# Designing a minibinder for a Pseudomonas TAL effector repeat protein

How does a binder grip a surface rich in glycine, alanine and leucine? Small residues leave backbone exposed and offer little to hold, while leucines call for nonpolar partners of matching shape. That is the problem at this site on a TAL effector repeat-containing protein from Pseudomonas, where a few charged residues border a largely nonpolar patch.

Target sequence: MLKVAAHDGGAQALQALLDKGPALRNAGFSLDNLVKVAANIGGAQALQALLDKGPALRQAGFGPDNLVRIAGNNGGKKTLETLLQIHSQLTRGGVSHDEILTLATKQRGASGALQSKLNELTAAGR

Starting minibinder, 66 residues: SREARRIREFKRALAAILRQPGLSPEFRRFLESLRDDDGSGSYEELLKPLLSFVFRNGAKRLFAAQ

The predicted pose of the binder on its target:
């Protein structure tokens, strides 16, 4: 196992690509998409979230290009987790797939935006 | 800049890996070329060749077999 300093963002990206690259390729993410995710802040954690949450999110109708957009933004790991947790409730409350994607692809605060939308629906009895 | 810092961190990590025993000759030479690259200008341009190498070779080709 290759070991690098865990707190350096550039070192974390290097470690993540070496450790997870083959699995990410096998999961169907292209090289260009993964480079974009790896280059951003928190990229290593977002890459792992694509592996962990990607299959369920794809079954929910979120394609790989949309997942990479979400993963590549600030807090992408948390946004993928929140999306997986609440997408069904948003859909049942009448939120369109396109609106869910608009919220999920915000460059900042996407996880909070998704949760706020759910809170609005819950408060309205939807 | 933040990008320049990430490039320095990336190259520092490359140097640390190069000090480890057991790298395959192909991986060692690749990492040395990436460490010595002073013309790319962007962090993504360093990450892309690394990921391409990993996609082509897989994790098991990174170390010499015994």
């Amino acid at each position: 196992m290759l070991k690098v300093a865990a707190h350096d963002g550039g070192a974390q990206a290097l470690q993540a690509l070496l450790d997870k690259g083959p699995a990410l390729r096998n999961a169907g993410f292209s090289l260009d998409n993964l480079v974009k995710v790896a280059a951003n802040i928190g990229g290593a954690q977002a890459l792992q979230a694509l592996l962990d949450k990607g299959p369920a999110l794809r079954q929910a109708g979120f394609g790989p290009d949309n997942l990479v957009r979400i993963a590549g933004n600030n807090g992408g790991k948390k946004t993928l987790e929140t999306l997986l947790q609440i997408h069904s409730q948003l859909t049942r409350g009448g939120v369109s797939h396109d609106e869910i994607l608009t919220l999920a692809t915000k460059q900042r605060g996407a996880s909070g935006a998704l949760q706020s939308k759910l809170n609005e629906l819950t408060a309205a009895g939807r | 800049s933040r990008e320049a810092r990430r490039i320095r961190e990336f190259k520092r990590a490359l140097a640390a890996i190069l000090r480890q025993p057991g790298l395959s000759p192909e991986f060692r030479r690749f990492l040395e070329s990436l460490r010595d690259d002073d013309g790319s200008g962007s962090y993504e341009e360093l990450l892309k060749p690394l990921l391409s190498f990993v996609f082509r070779n897989g994790a098991k080709r990174l170390f010499a077999a015994q």

Every structure and outcome here is computed, so the verdicts reflect predicted interface quality and no measured affinity. Each step makes its replacements in the best design so far, and they carry forward only where stated.

1. What happens if the binder changes Arg12 to Glu and Leu47 to Arg? Result: the variant scores far below the start, with no reliable placement on the target. Arg12 forms a salt bridge with the target's Asp8, and Leu47 rests against its Leu17, Ala38 and Ala39. Charge repulsion at one position and charge burial at the other could both contribute.

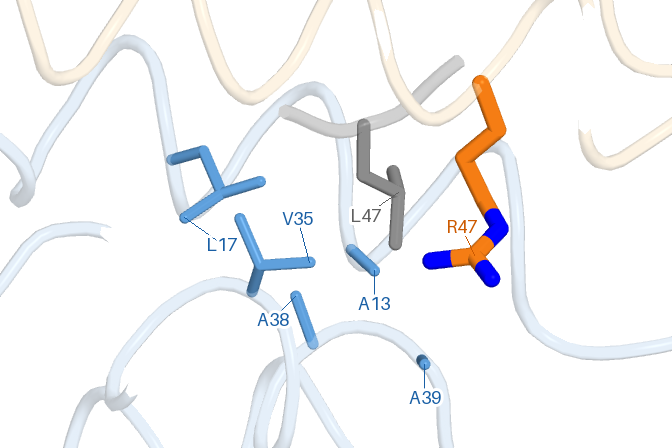
Leu47 to Arg, with the old side chain gray, the new one orange, and target residues including Leu17, Ala38 and Ala39 blue. Dashes in these pictures mark polar contacts in a single prediction; the text counts only contacts that most of the models share.

2. What about moving a hydroxyl, with Tyr43 to Phe and Phe55 to Tyr? Result: the pair comes out ahead in the prediction and is kept. Phe43 retains the contact with target Ala39 and adds target Gly10 and Ala13, small residues that plausibly suit a nonpolar ring. Tyr55 gains a hydrogen bond to the backbone of target Phe29. Either could explain the gain, which comes despite losing Arg12's salt bridge.

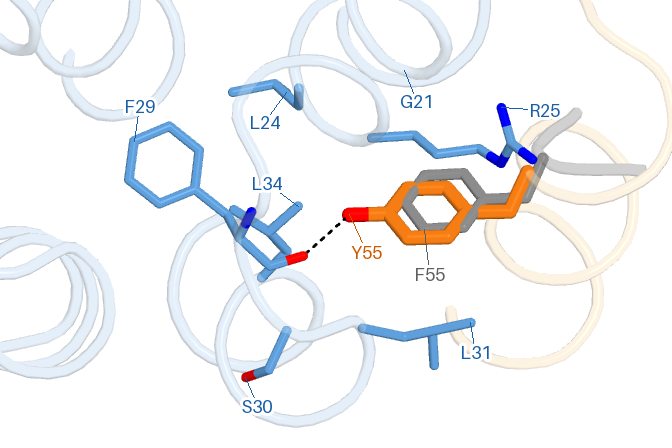
Phe55 to Tyr beside target Arg25, Phe29 and Leu31.

3. How do Lys48 to Arg and Leu50 to Ala fare? Result: this design is predicted to bind worse. Arginine preserves the salt bridge to target Asp32, but alanine only grazes target Leu14, where leucine meets both it and Leu17. Lost nonpolar packing seems the likelier cause.

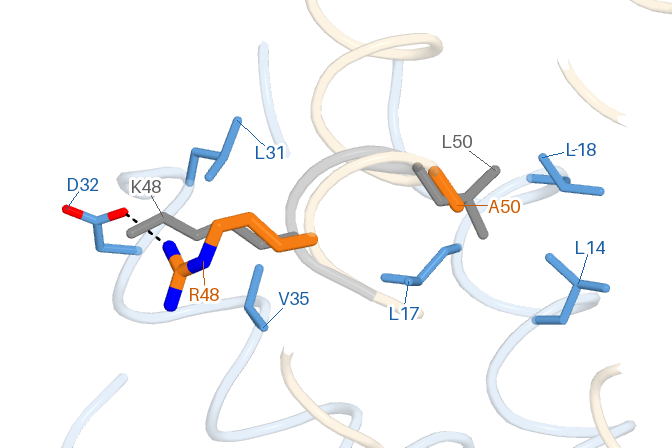
Lys48 to Arg and Leu50 to Ala near target Leu14, Leu17 and Asp32.

4. What if Lys48 to Arg comes with Val54 to Ile? Result: it scores above the best design so far, and both replacements stay. Arg48 again pairs with target Asp32, while the larger Ile54 reaches target Leu17 as well as Gly21 and Pro22. That extra packing may help, and the outcome strengthens the suspicion of Ala50 in step 3.

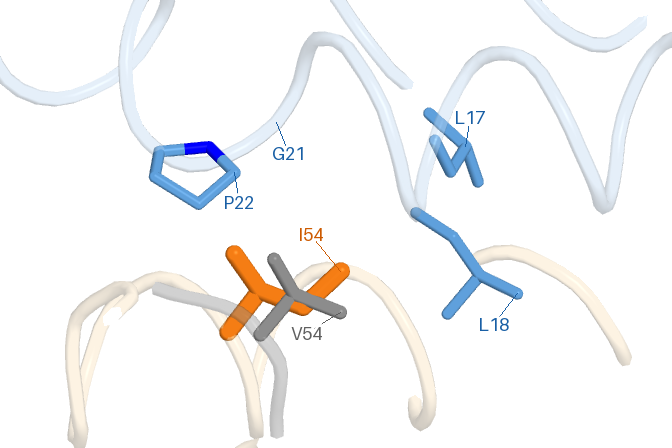
Val54 to Ile beside target Leu17, Gly21 and Pro22.

5. What follows from Arg6 to Glu and Arg48 to Lys? Result: the variant falls far behind in the prediction and has no dependable pose. Arg6 hydrogen-bonds to the backbone of target Ala39 and Asn40 and touches Ile41. Earlier designs dock with Lys48, so suspicion falls on glutamate, which cannot donate hydrogen bonds to backbone carbonyls.

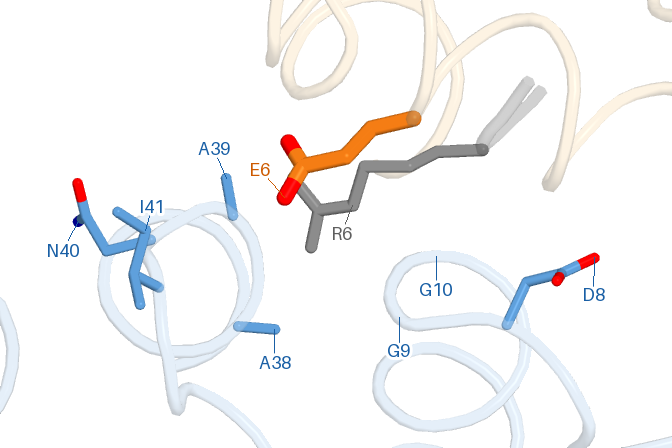
Arg6 to Glu near target Asp8, Ala39 and Asn40.

6. How does the site respond to Arg6 to Val and Glu44 to Phe? Result: the pair scores far below the best design so far, and its docking is uncertain. Valine cannot reproduce arginine's hydrogen bonds, and a ring may fit poorly where Glu44 meets target Val35. The effects cannot be separated.

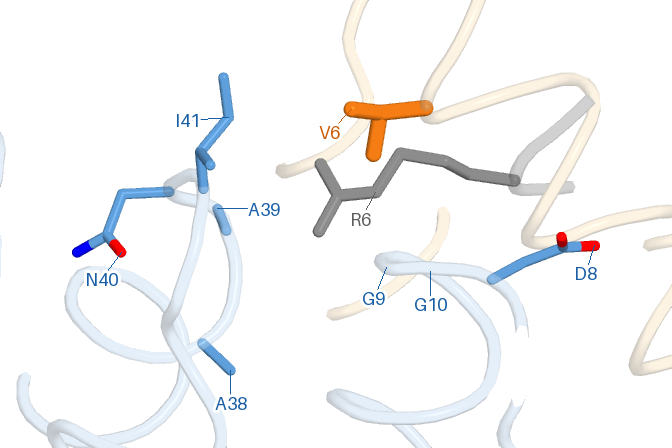
Arg6 to Val near target Ala39, Asn40 and Ile41.

7. What would you expect from Glu9 to Arg and Tyr55 to Phe? Result: predicted binding is worse. Glu9's hydrogen bond to the backbone of target Gly10 gives way to glancing contacts with Asp8 and Ala11. Phe55 keeps much of the ring's packing but loses the hydrogen bonds to target Arg25 and Phe29. Either replacement might be responsible.

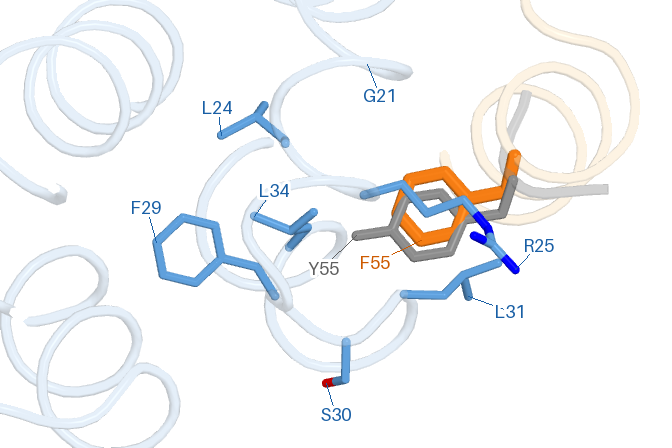
Tyr55 to Phe beside target Arg25, Phe29 and Leu34.

8. Where do Phe10 to Ile and Ala59 to Gly lead? Result: the design comes out far behind in the prediction. Ile10 keeps target Leu14 but loses Gly10, Gly59 lets go of target Pro22, and the binder shifts. A flat ring may cover the exposed glycine better than a branched chain does.

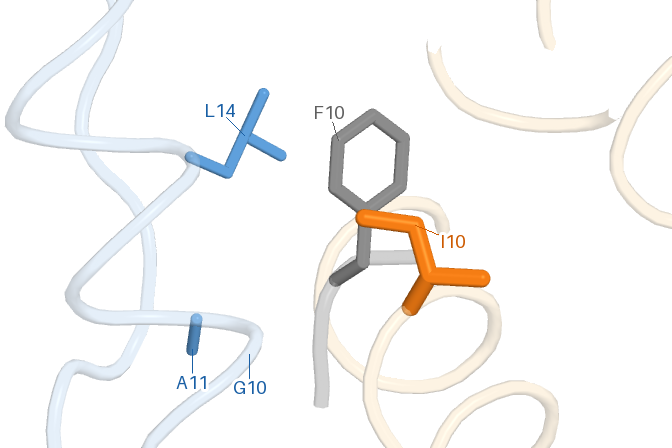
Phe10 to Ile beside target Gly10, Ala11 and Leu14.

9. What about Leu50 to Met and Leu51 to Asn? Result: the variant is predicted to bind far worse, and no convincing complex emerges. Leu50 contacts target Leu17, while Leu51 nestles among target Leu31, Leu34 and Val35. Burying a polar amide there is probably costly, though methionine may contribute.

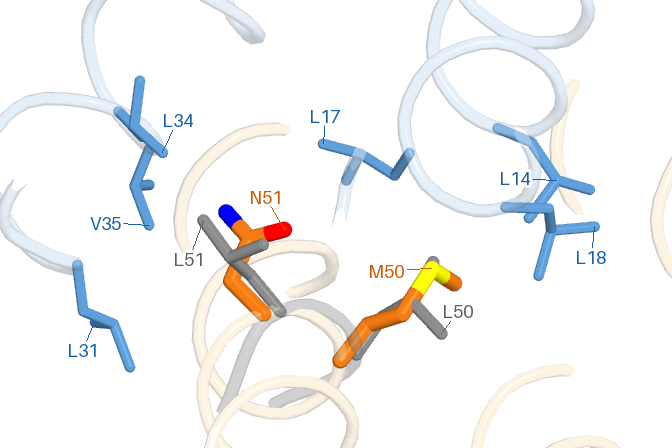
Leu50 to Met and Leu51 to Asn, overlaid on the earlier pose, near target Leu17, Leu31 and Leu34.

10. How do Arg6 to Ala and Ala59 to Val compare? Result: they score below the best design so far. Val59 maintains the contact with target Pro22, but Ala6 gives up target Ala39, Asn40 and Ile41 and merely brushes Gly10. Losing arginine's reach is the more apparent explanation.

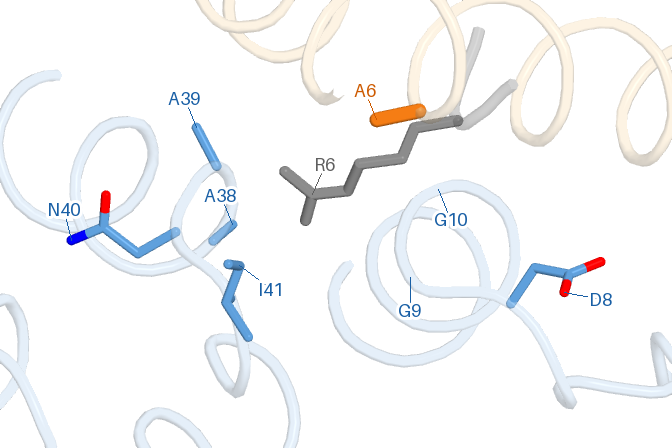
Arg6 to Ala near target Gly10, Ala39 and Ile41.

11. And if Arg6 to Ala accompanies Phe43 to Tyr? Result: this too comes out behind in the prediction. The hydrogen bonds from position 6 vanish again, and Tyr43 holds target Ala39 but loses target Gly10 and Ala13. Both losses could matter.

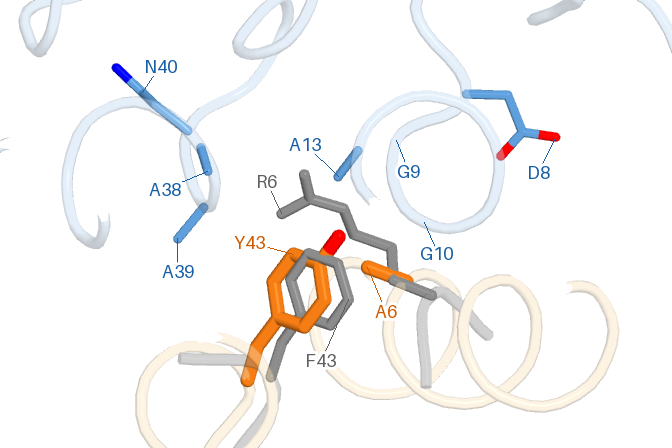
Arg6 to Ala and Phe43 to Tyr near target Gly10, Ala13 and Ala39.

12. What comes of Glu9 to Tyr and Ile54 to Val? Result: the design is predicted to bind worse. Tyr9 leans on target Asp8 and lacks glutamate's hydrogen bond to Gly10, while Val54 falls short of target Leu17. This fits a benefit from isoleucine in step 4 without isolating it.

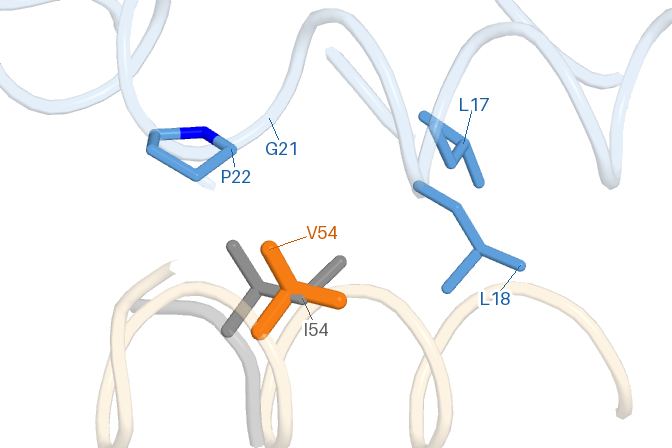
Ile54 to Val beside target Leu17, Gly21 and Pro22.

13. How does the binder fare with Phe43 to Arg and Ile54 to Phe? Result: it scores far below the best design so far and cannot be placed with confidence. Arginine brings charge to where Phe43 covers the target's Gly10, Ala13 and Ala39. Phenylalanine may crowd the space isoleucine fills beside target Gly21 and Pro22.

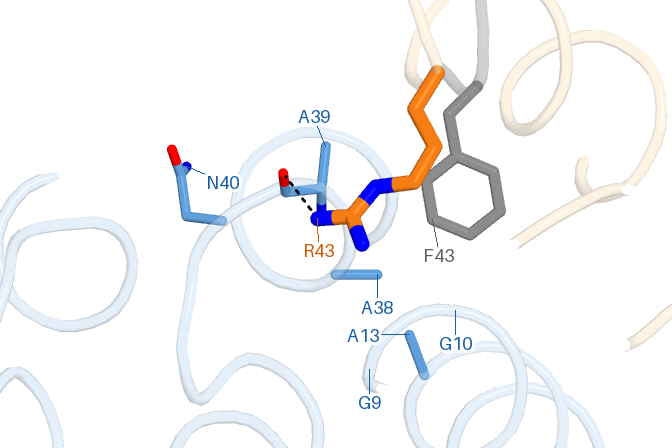
Phe43 to Arg near target Gly10, Ala13 and Ala39.

14. What do Arg6 to Met and Leu50 to Asn do? Result: the prediction puts them far behind, with no trustworthy binding arrangement. Methionine lacks arginine's hydrogen-bond donors, and asparagine puts a polar group where leucine meets target Leu17. Either could undermine the interface.

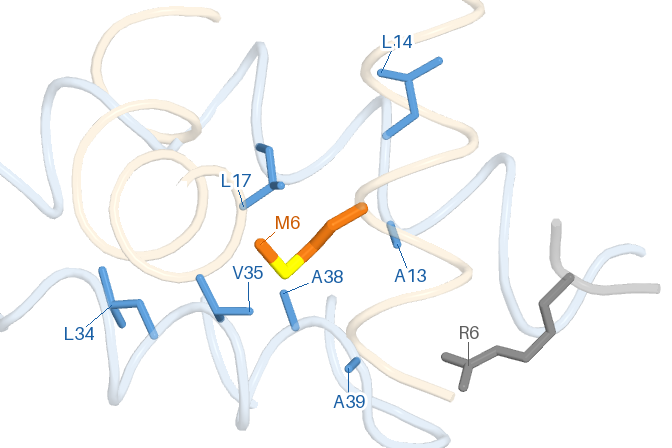
Arg6 to Met, overlaid on the earlier pose, with target residues including Ala38 and Ala39.

15. What would you expect from Tyr55 to Leu and Phe63 to Tyr? Result: the variant is predicted to bind better, and both replacements carry forward. Leu55 surrenders tyrosine's hydrogen bonds and lies against target Pro22, Arg25 and Leu31. Neither residue at position 63 makes a steady contact. Elsewhere, Glu44 gains target Lys36 and Leu50 regains target Leu14, so the helix may seat better, but the contacts do not clearly explain the gain.

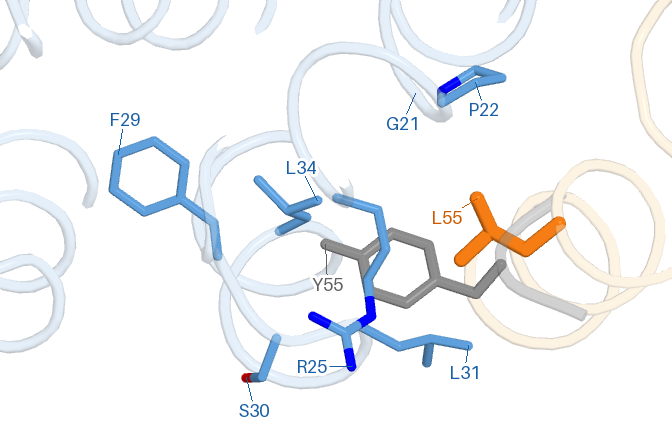
Tyr55 to Leu beside target Pro22, Arg25 and Leu31.

16. What happens with Arg8 to Ala and Ser52 to Ala? Result: the pair scores about level with the best design so far and is not kept. Binder position 8 has no steady partner either way, and position 52 only skims target Leu31, so there is probably little to lose.

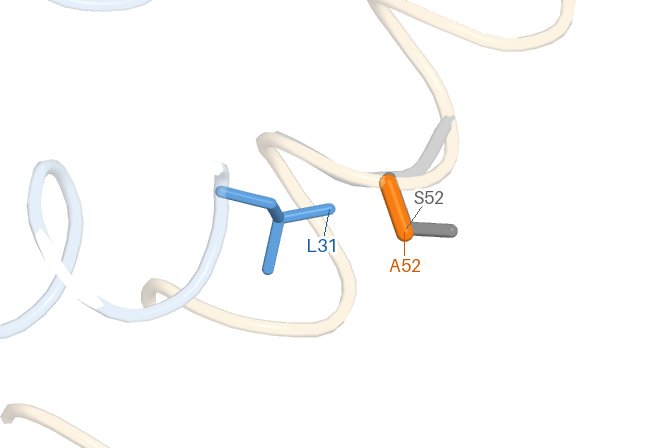
Ser52 to Ala near target Leu31.

17. How about Arg6 to Gln and Glu44 to Ala? Result: predicted binding is about the same, and neither is kept. Gln6 loses arginine's packing but retains the hydrogen bond to target Ala39, suggesting that this bond matters more than the charge. Ala44 gives up most of glutamate's contact with target Val35 and Lys36.

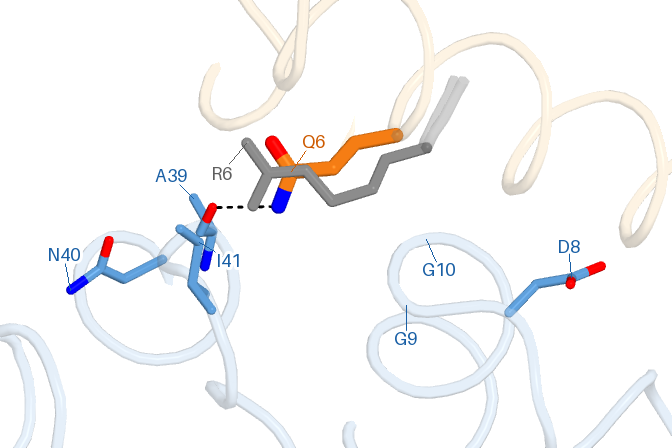
Arg6 to Gln near target Gly10, Ala39 and Ile41.

18. Where do Glu9 to Ser and Ala13 to Gly leave the binder? Result: it roughly ties in the prediction, so the best design so far stands. Ser9 keeps the hydrogen bond to target Gly10's backbone and adds one to Ala11, perhaps offsetting Gly13's lighter touch on that same alanine.

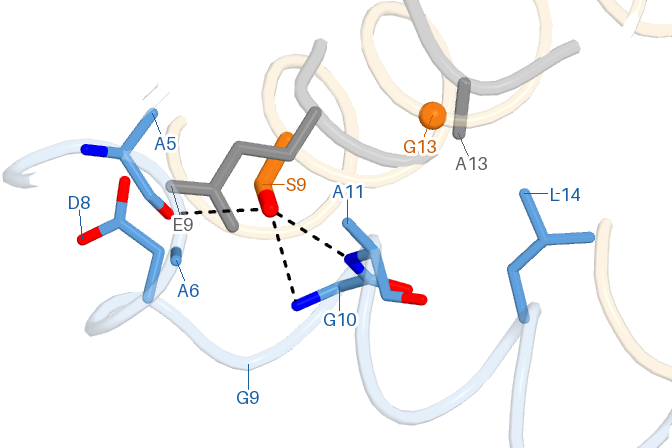
Glu9 to Ser and Ala13 to Gly near target Gly10, Ala11 and Leu14.

19. What follows from Arg2 to Ile and Phe10 to Trp? Result: the variant scores far below the best design so far. Ile2 preserves the contact with target Ile41, whereas Trp10 keeps target Leu14 but loses Gly10. The echo of step 8 suggests that position 10 depends on phenylalanine's shape.

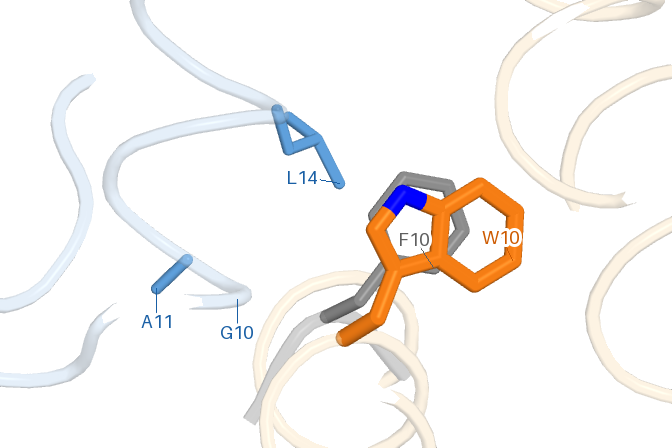
Phe10 to Trp beside target Gly10, Ala11 and Leu14.

The best design overall comes from step 15. It scores far above the start, has a confidently predicted interface, and carries Tyr43 to Phe, Lys48 to Arg, Val54 to Ile, Phe55 to Leu (by way of Tyr) and Phe63 to Tyr.

Final sequence: SREARRIREFKRALAAILRQPGLSPEFRRFLESLRDDDGSGSFEELLRPLLSFILRNGAKRLYAAQ

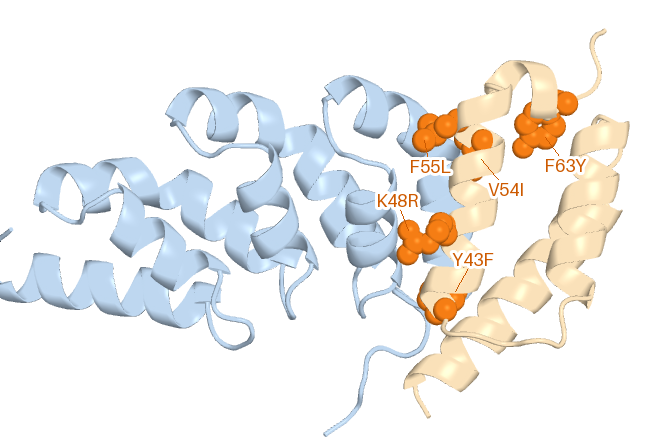
The final complex, with the target pale blue, the binder pale orange, and side chains that differ from the start as orange spheres.

So what does this target want? Because replacements come in pairs, individual preferences are inferences. The predictions favor a nonpolar face on the binder's third helix: Phe43 over the target's small Gly10, Ala13 and Ala39, followed by Leu47, Leu50, Leu51, Ile54 and Leu55 along its leucine-rich surface. At the edge, a positive side chain at position 48 pairs with target Asp32.

On the first helix, they favor Phe10 against target Gly10 and Leu14, flanked by side chains that hydrogen-bond to target backbone: Arg or Gln at position 6, and Glu or Ser at position 9. Positions 8, 44 and 52 appear to tolerate alanine. The predictions disfavor charges or amides in the nonpolar face, shorter side chains at 50 or 54, Ile or Trp at 10, and any tested side chain at 6 that cannot donate a hydrogen bond.